# Nanobody substitutions against the Grb7 SH2 domain

The target is the SH2 domain of human growth factor receptor-bound protein 7 (Grb7).

Target sequence: WFHGRISREESQRLIGQQGLVDGLFLVRESQRNPQGFVLSLCHLQKVKHYLILPSEEEGRLYFSMDDGQTRFTDLLQLVEFHQLNRGILPCLLRHCC

Starting nanobody, numbered sequentially rather than by an antibody scheme: QVQLQESGGGLVQAGGSLRLSCTTSGFSSSFLLSSWFRQAPGEEREFVGAIELFSGRTDYADSVKGRFTISRDNAKNTFYLQMNSLKTEDTAVYYCAKSPAVVVRPRASHFGYWGQGTQVTVSS

Structure prediction before any mutation:
Amino acid sequence: WFHGRISREESQRLIGQQGLVDGLFLVRESQRNPQGFVLSLCHLQKVKHYLILPSEEEGRLYFSMDDGQTRFTDLLQLVEFHQLNRGILPCLLRHCC
Amino acid sequence: QVQLQESGGGLVQAGGSLRLSCTTSGFSSSFLLSSWFRQAPGEEREFVGAIELFSGRTDYADSVKGRFTISRDNAKNTFYLQMNSLKTEDTAVYYCAKSPAVVVRPRASHFGYWGQGTQVTVSS
């Protein structure tokens, strides 16, 4: 599910090529936010993009999509959590792109 | 393979004390939040309290603040619920749980891993 440094437009093309299925997702590096990532998720035939920002607390790095209200140590845990819990997302992460 | 197991439940008189333990295995240090929930018959699971793995910061439901204390022993992979000044309304099955997420207002849906539960009964 990790696609490295691809554009928003490329992420939409990749998801579109797989049929715009609900819960189809990928993670990519943010081009606008160094050290940031983006979760690109298909829901109701639209690709939505959720910024994942790092923060530091007591010398430990955390990732969050909601300004630290829900925090993770790494992208793998963020993805696995959202396969079972919507959090702020409109649907679960069901299918890797 | 991950496991959580509660112990220390039982029958206690109102005003008494009880200490619950949750022994865990197989969890990596990425599982940041350890929590206690409880469920009375016919009710949903209710948040009791949580402790963060590294900071040790705790949070409690208003109904138990000042009476219940969560602590941890990371070397033993165990966290605890010390229950003091017990009331009959504290009667429930108590569950321990773990999540990779630190969440501001923990709810049962935020946890994917649960113990089997231990019964606490507070008699008058």
């Amino acid at each position: 599910w990790f696609h490295g440094r691809i554009s928003r437009e490329e992420s939409q093309r990749l998801i579109g090529q797989q049929g715009l299925v609900d819960g189809l997702f990928l993670v990519r590096e943010s081009q606008r936010n160094p050290q940031g990532f983006v979760l690109s998720l298909c829901h109701l035939q639209k690709v939505k993009h959720y910024l994942i920002l790092p923060s530091e607390e007591e010398g430990r790095l955390y990732f969050s999509m909601d300004d630290g209200q829900t925090r993770f140590t790494d992208l793998l845990q963020l993805v696995e959590f959202h396969q079972l819990n919507r959090g702020i997302l409109p649907c679960l992460l069901r299918h890797c792109c | 393979q991950v496991q959580l197991q509660e112990s220390g439940g039982g029958l206690v008189q109102a005003g008494g004390s009880l200490r619950l333990s949750c022994t865990t295995s197989g969890f990596s240090s990425s599982f940041l939040l350890s929590s206690w929930f409880r469920q009375a018959p016919g009710e949903e699971r209710e948040f009791v309290g949580a402790i963060e793995l590294f900071s040790g910061r705790t949070d409690y439901a208003d109904s138990v603040k000042g009476r219940f204390t969560i602590s941890r022993d990371n070397a033993k992979n165990t966290f605890y619920l010390q229950m003091n000044s017990l009331k009959t309304e504290d009667t429930a099955v108590y569950y321990c749980a773990k999540s990779p997420a630190v969440v501001v207002r923990p709810r049962a849906s935020h946890f994917g891993y649960w113990g089997q539960g231990t019964q606490v009964t507070v008699s008058s």

Structures and outcomes alike are computed, so every verdict rests on a prediction and none on a measurement.

## 1. p.Ser109Ile

The substitution p.Ser109Ile, in the binder's CDR3, ranks worse than the starting design, which remains the incumbent. Both residues hydrogen bond to target Asn85 through the backbone. Elsewhere, binder Val103 and His110 gain contacts with target Phe81 and Asn85 respectively, while binder Leu32 loses its packing against target Phe72. The bulky, branched isoleucine may shift the interface in a way that the added contacts do not repay.

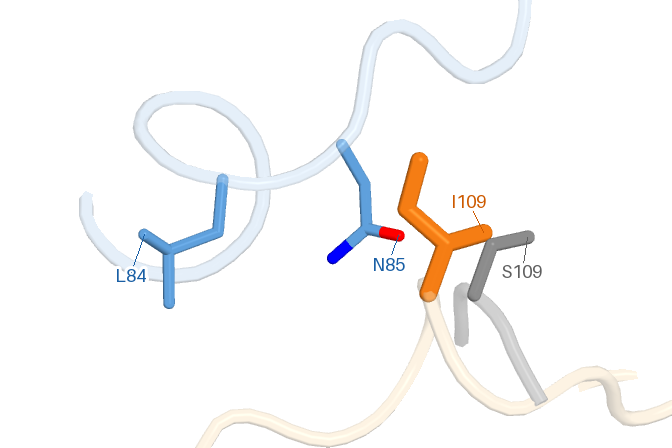
Close-up of p.Ser109Ile, with the old side chain in gray, the new one in orange and target Leu84 and Asn85 in blue. Dashes in these pictures mark polar contacts in a single prediction; the text goes by what most predictions agree on, which may be fewer bonds.

## 2. p.Phe54Asp

In CDR2, p.Phe54Asp is expected to reduce affinity sharply. The incumbent's phenylalanine lies against Arg60, on a target strand, whereas the aspartate candidate cannot be placed reliably. An acid might seem a natural partner for arginine, but this short side chain probably cannot replace the broad surface of an aromatic ring.

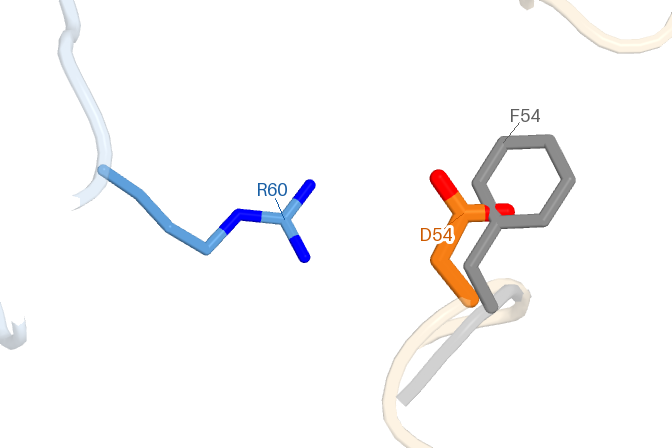
The p.Phe54Asp site beside target Arg60, with the old binder laid onto the new pose.

## 3. p.Pro100Thr

The calculation disfavors p.Pro100Thr, in CDR3. Proline rests against Gln77 and Phe81 on a target helix. With threonine the predicted arrangement is too uncertain to read contacts from, so it is only an inference that this small polar residue gives up proline's packing without supplying a replacement.

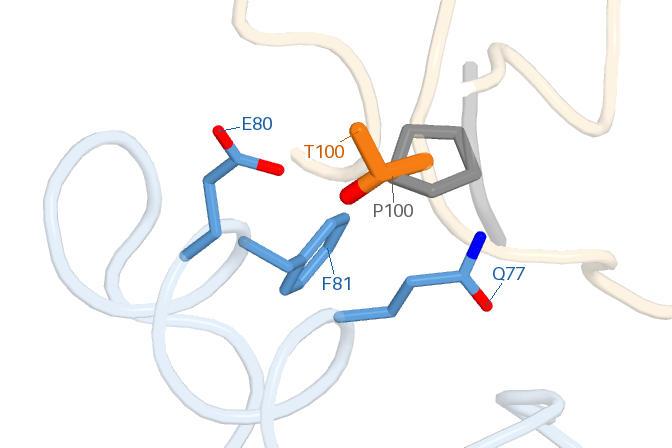
Binder p.Pro100Thr with target Gln77, Glu80 and Phe81.

## 4. p.Pro100His

At the same position, p.Pro100His is expected to enhance affinity, and this candidate becomes the incumbent. Histidine keeps the contact with target Gln77 and trades packing on Phe81 for packing and a hydrogen bond with Glu80. Its ring offers both a flat surface and a donor for the carboxylate, which plausibly suits this polar part of the helix.

The binder's CDR1 adjusts too. Ser29 gains a hydrogen bond to target Glu80, Ser30 exchanges its earlier contacts with target Gln77 for a backbone hydrogen bond, and Leu32 leaves target Tyr62 and meets Gln77. These shifts may contribute to the gain.

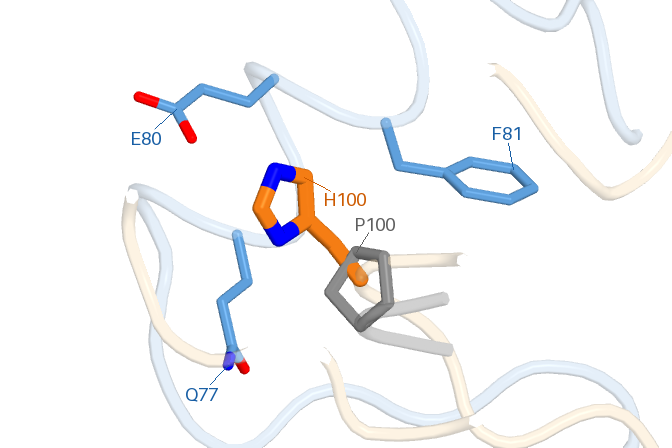
Binder p.Pro100His with target Gln77, Glu80 and Phe81.

## 5. p.His100Asn

Replacing the new histidine through p.His100Asn ranks far worse. Asparagine only grazes the target around Gln77, Glu80 and Phe81, and neither it nor binder Ser29 hydrogen bonds to Glu80. Binder Val102 also loses its packing against target Arg71. An amide can donate hydrogen bonds, so polarity alone seems insufficient here without histidine's reach and ring surface.

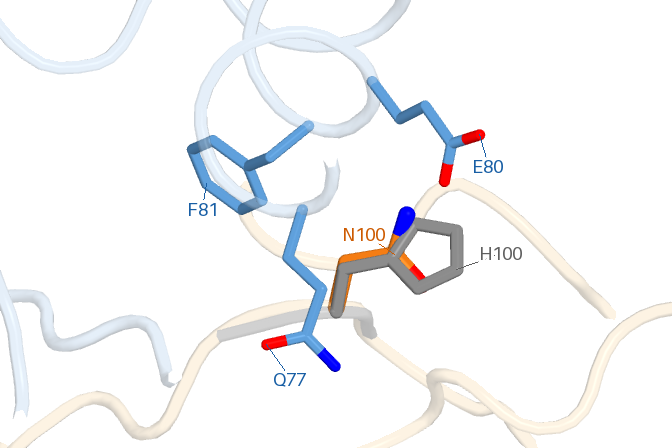
Target Gln77, Glu80 and Phe81 around binder p.His100Asn.

## 6. p.Ser30Asn

The CDR1 substitution p.Ser30Asn is predicted to be harmful. Serine's backbone hydrogen bond with target Gln77 gives way to a bond from asparagine to target Thr73. Binder His100 gains a hydrogen bond to Gln77, but binder Ser29 loses its bond to target Glu80 and binder Leu32 comes away from Gln77. The longer side chain may find its new partner at the expense of CDR1's fit against the helix.

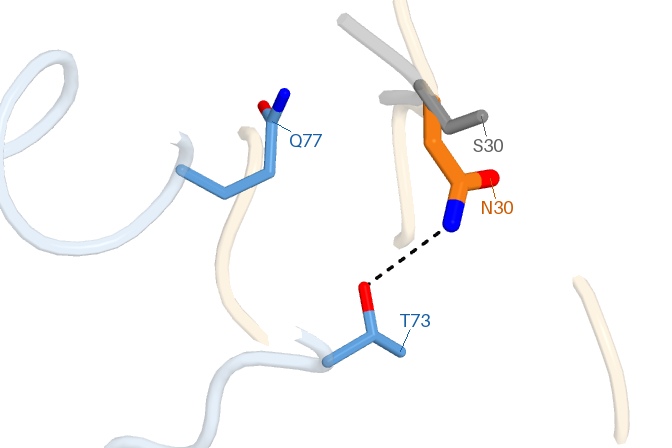
Close-up of p.Ser30Asn with target Thr73 and Gln77.

## 7. p.Ser109Glu

With p.Ser109Glu in CDR3, the ranking is essentially unchanged and the incumbent stays. In this background serine only brushes target Asn85, and glutamate does the same. Binder Ser29 picks up packing against target Leu76 to no evident benefit. A flexible, charged side chain can probably face solvent here, which may be why it is tolerated where isoleucine is disfavored.

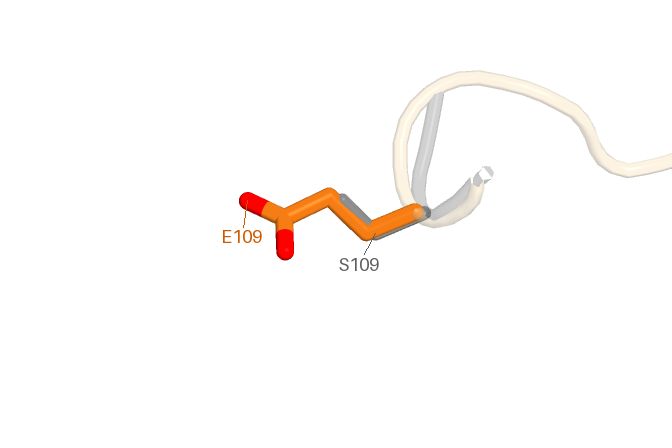
The p.Ser109Glu site, with no target residue near enough to be drawn.

## 8. p.Val104Thr

The CDR3 candidate p.Val104Thr is predicted to be harmless, but offers no gain and is not kept. Both residues form a backbone-to-backbone hydrogen bond with Gln69 in a target loop. Threonine, similar in shape to valine but bearing a hydroxyl, swaps packing on Gln69 for a hydrogen bond to target Arg71. With the backbone pairing intact, the exchange appears to be even.

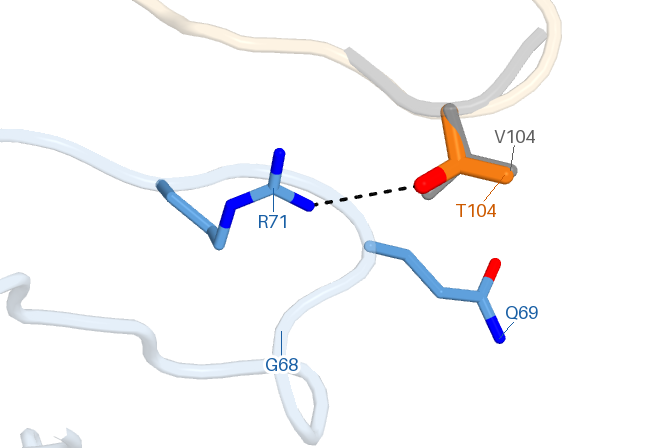
Binder p.Val104Thr alongside target Gly68, Gln69 and Arg71.

## 9. p.Val103Leu

One residue earlier, p.Val103Leu ranks worse than the incumbent. Valine makes only glancing contact with target Gln69 and Thr70, while the longer leucine settles against Thr70. Binder Ser28 also gains a hydrogen bond to target Glu80, and binder Ser29 meets target Leu76. These added contacts do not explain the poorer result.

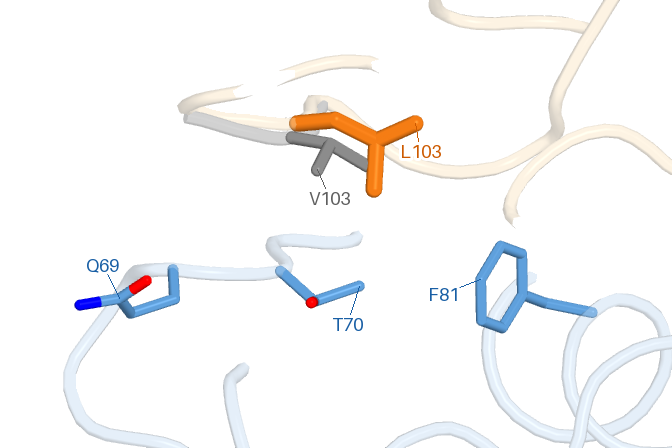
Close-up of p.Val103Leu with target Gln69, Thr70 and Phe81.

## 10. p.Phe54Glu

In CDR2, p.Phe54Glu is disfavored by the calculation. Glutamate lies along target Arg60 as phenylalanine does, and adds a salt bridge to it. In the binder's CDR3, His100 and Gly112 gain contacts with target Phe81 and Asn85 respectively, while Val102 loses packing on target Arg71. Glutamate's extra length may make it less damaging than aspartate, but a surface salt bridge competes with water and need not be worth as much as a packed ring.

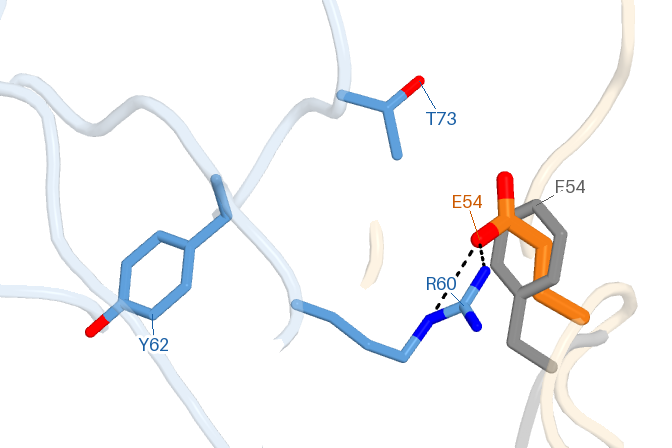
Binder p.Phe54Glu with target Arg60, Tyr62 and Thr73.

## 11. p.Ala101Asp

A large loss of affinity is predicted for p.Ala101Asp, in CDR3. Alanine's methyl group nestles against target Phe72 and Phe81, and with aspartate no dependable binding arrangement emerges. The likely cause is that a larger, charged group would have to shed its water to enter a tight aromatic site.

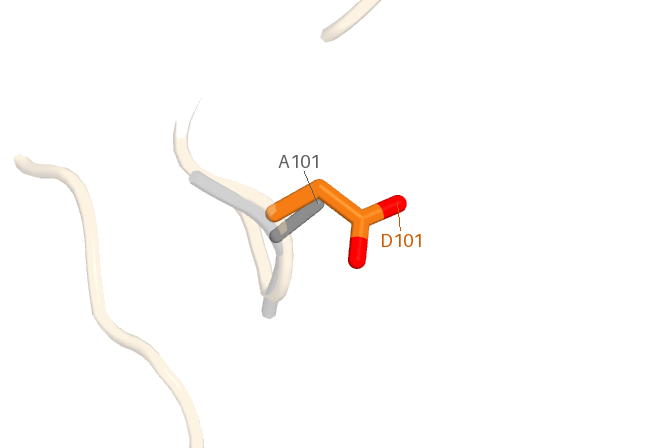
The p.Ala101Asp site, with the old binder laid onto the new pose and no target residue close enough to draw.

## 12. p.His110Leu

The CDR3 substitution p.His110Leu ranks far worse. Histidine sits at the fringe of target Phe81 and Asn85, yet with leucine the complex can no longer be modelled with confidence. Such light contacts do not account for so large an effect. One possibility is that a hydrophobic residue here changes how the loop folds.

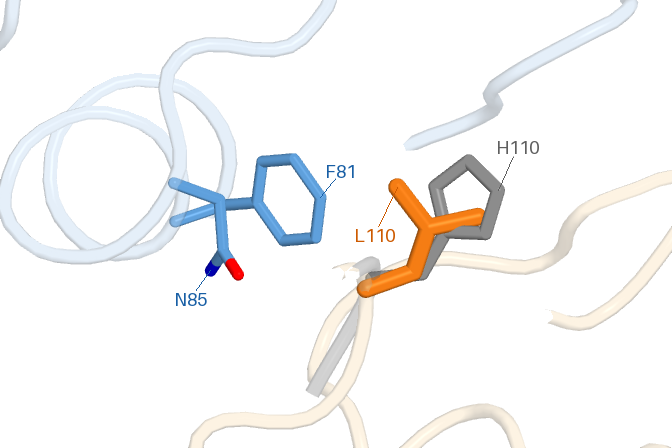
Target Phe81 and Asn85 beside binder p.His110Leu.

## 13. p.His110Asp

At that same site, p.His110Asp is predicted to be helpful and joins His100 in the new incumbent. Aspartate, like histidine, has only marginal contact with target Phe81 and Asn85, and nothing changes elsewhere, so the contacts leave the gain unexplained. Taken with the leucine result, it suggests that a polar residue here supports a suitable CDR3 conformation.

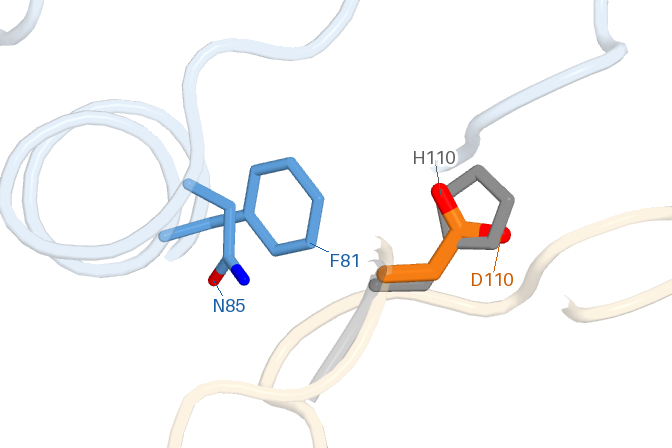
Target Phe81 and Asn85 beside binder p.His110Asp.

## 14. p.Ser55Asn

The calculation is indifferent to p.Ser55Asn in CDR2, so serine stays. Either residue merely skims Glu58 in a target loop. Binder Glu52 comes near the like-charged target Glu57, and binder Val102 loses packing against target Arg71, without a clear penalty. This fits a peripheral position where one small polar residue can stand in for another.

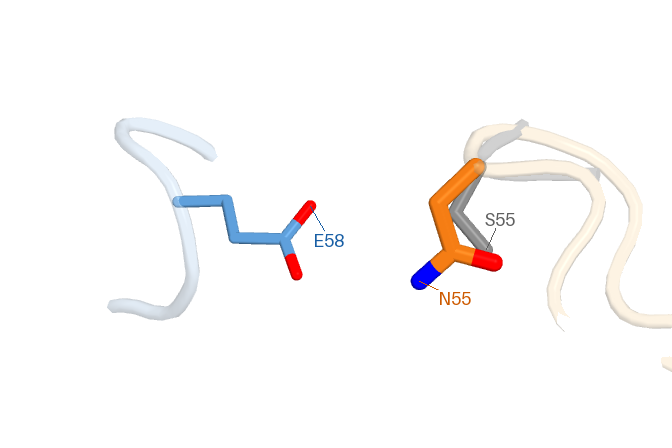
Close-up of p.Ser55Asn with target Glu58.

## 15. p.Phe54Glu

Made again, now on the incumbent carrying Asp110, p.Phe54Glu ranks about the same and is not adopted. Phenylalanine here rests against target Arg60 and Thr73. Glutamate preserves both contacts and adds a backbone hydrogen bond with Arg60, though no salt bridge. Binder Val102 loses packing on target Arg71, and binder Phe111 loses a backbone hydrogen bond with target Asn85. The contrast with candidate 10 suggests that the cost of this substitution depends on the rest of the binder.

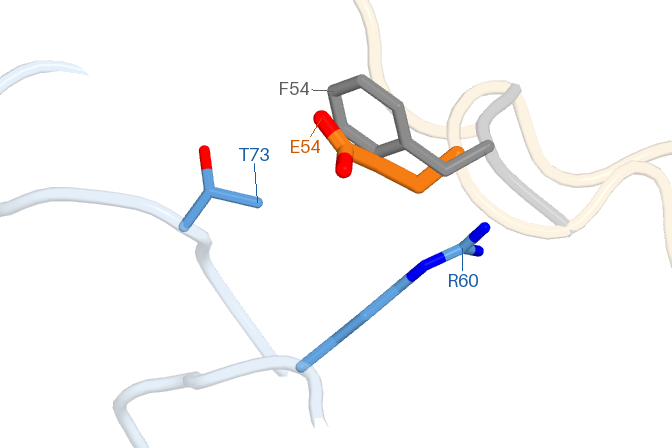
Binder p.Phe54Glu with target Arg60 and Thr73.

## 16. p.Ser30Thr

In CDR1, p.Ser30Thr is slightly favored by the calculation and is carried forward. Threonine retains serine's backbone hydrogen bond with target Gln77, while binder Arg57 loses its salt bridge to target Glu57. No new contact accounts for the small gain. The branched side chain may steady the loop without drawing it toward another partner, as asparagine appears to do.

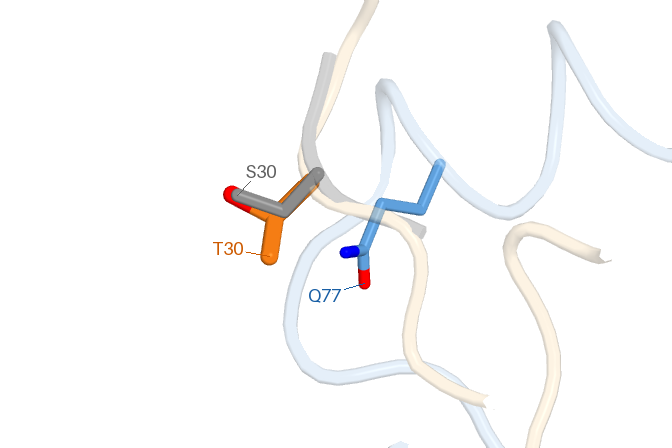
Close-up of p.Ser30Thr with target Gln77.

## 17. p.Tyr113Gly

Affinity is expected to fall steeply with p.Tyr113Gly, at the end of CDR3. Tyrosine leans on Leu84 of the target helix, and the glycine candidate yields no trustworthy placement. Removing the ring takes away a hydrophobic contact, and glycine also frees the backbone, so lost packing and a looser loop could both contribute.

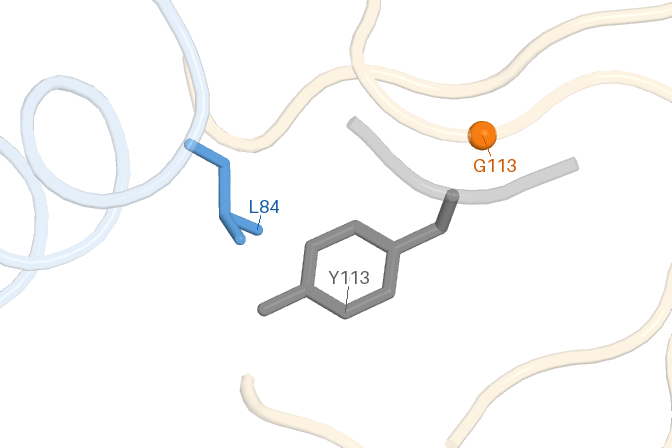
Binder p.Tyr113Gly next to target Leu84.

## 18. p.Leu32Gln

The CDR1 substitution p.Leu32Gln is predicted to be neutral, leaving the incumbent in place. Leucine fits against target Phe72, Thr73 and Gln77. Glutamine keeps the Thr73 contact, loses Phe72 and hydrogen bonds to Gln77, while binder Val102 loses packing on target Arg71. On this partly polar patch, the new bond seems to offset the lost nonpolar contact.

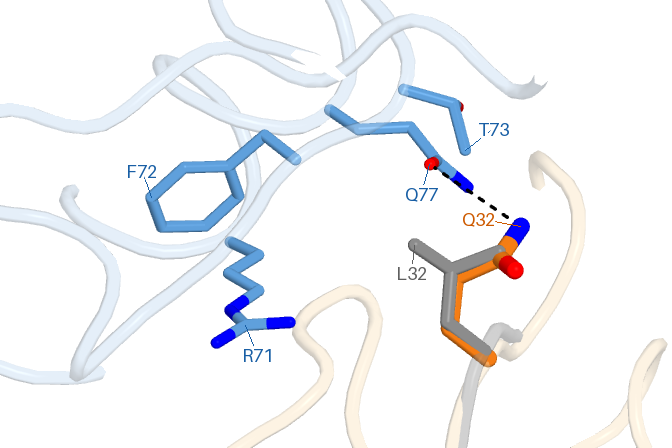
Target Arg71, Phe72, Thr73 and Gln77 around binder p.Leu32Gln.

## 19. p.Ser99Val

The calculation strongly disfavors p.Ser99Val, in CDR3. Valine presses against target Phe81, which serine scarcely reaches, and binder Glu52 and Arg57 gain salt bridges to target Arg71 and Glu57 respectively. However, Glu52 also nears the like-charged Glu57, binder Ser29 loses its hydrogen bond to target Glu80, and binder Leu32 comes off target Phe72 and Gln77. The extra bulk may tilt the binder and lift CDR1 from the helix.

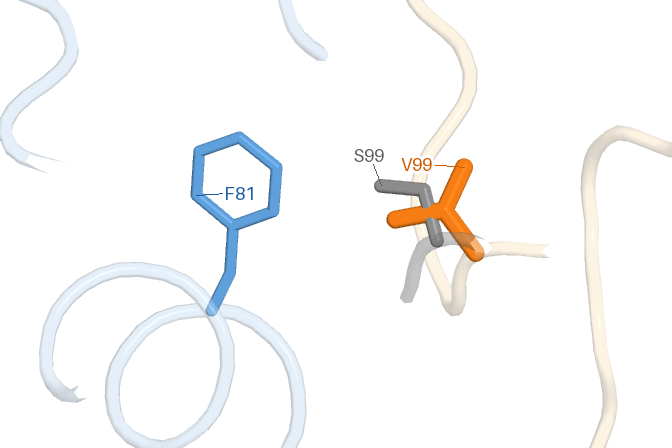
Close-up of p.Ser99Val with target Phe81.

## The final design and what the predictions favor

The best design is candidate 16, which carries p.Ser30Thr + p.Pro100His + p.His110Asp. It ranks far better than the start, and its interface is predicted with moderate confidence.

Final sequence: QVQLQESGGGLVQAGGSLRLSCTTSGFSSTFLLSSWFRQAPGEEREFVGAIELFSGRTDYADSVKGRFTISRDNAKNTFYLQMNSLKTEDTAVYYCAKSHAVVVRPRASDFGYWGQGTQVTVSS

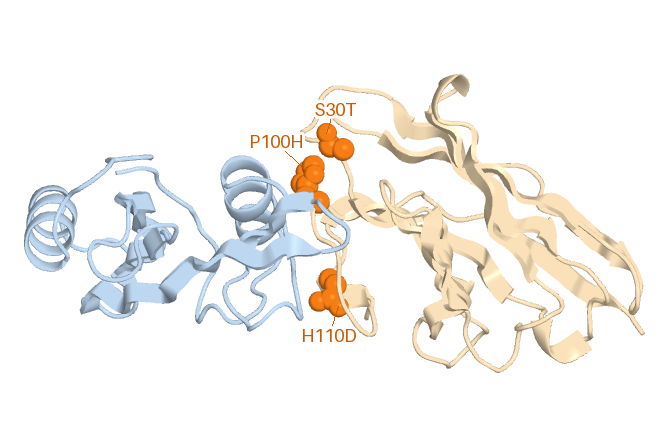
The whole final complex, with the target in pale blue, the binder in pale orange and the side chains that differ from the start as orange spheres.

The predictions favor a binder whose CDR3 spans the target's helix from Gln77 to Leu84 and its loop from Gln69 to Thr73. At binder position 100, histidine is the best residue tried, probably because its polar ring reaches target Gln77 and Glu80. A small nonpolar residue at binder position 101 suits target Phe72 and Phe81, and binder Tyr113 supplies a ring to cover target Leu84. Binder Val102 and Val104 pair their backbones with target Arg71 and Gln69, and threonine serves about as well at 104.

In the binder's CDR1, Ser29 and a small hydroxyl-bearing residue at 30, with threonine slightly ahead, hold the helix, while position 32 accepts leucine or glutamine. In CDR2, neither acid improves on Phe54 against target Arg60. Aspartate is preferred at binder position 110 despite making little direct contact.

The binder changes most strongly disfavored are aspartate at 54 or 101, valine at 99, asparagine at 100, leucine at 110 and glycine at 113. Asparagine at 30, threonine at 100, leucine at 103 and isoleucine at 109 carry smaller penalties. In particular, the predictions argue against adding aliphatic bulk at lightly engaged CDR3 positions, even where it creates new contacts.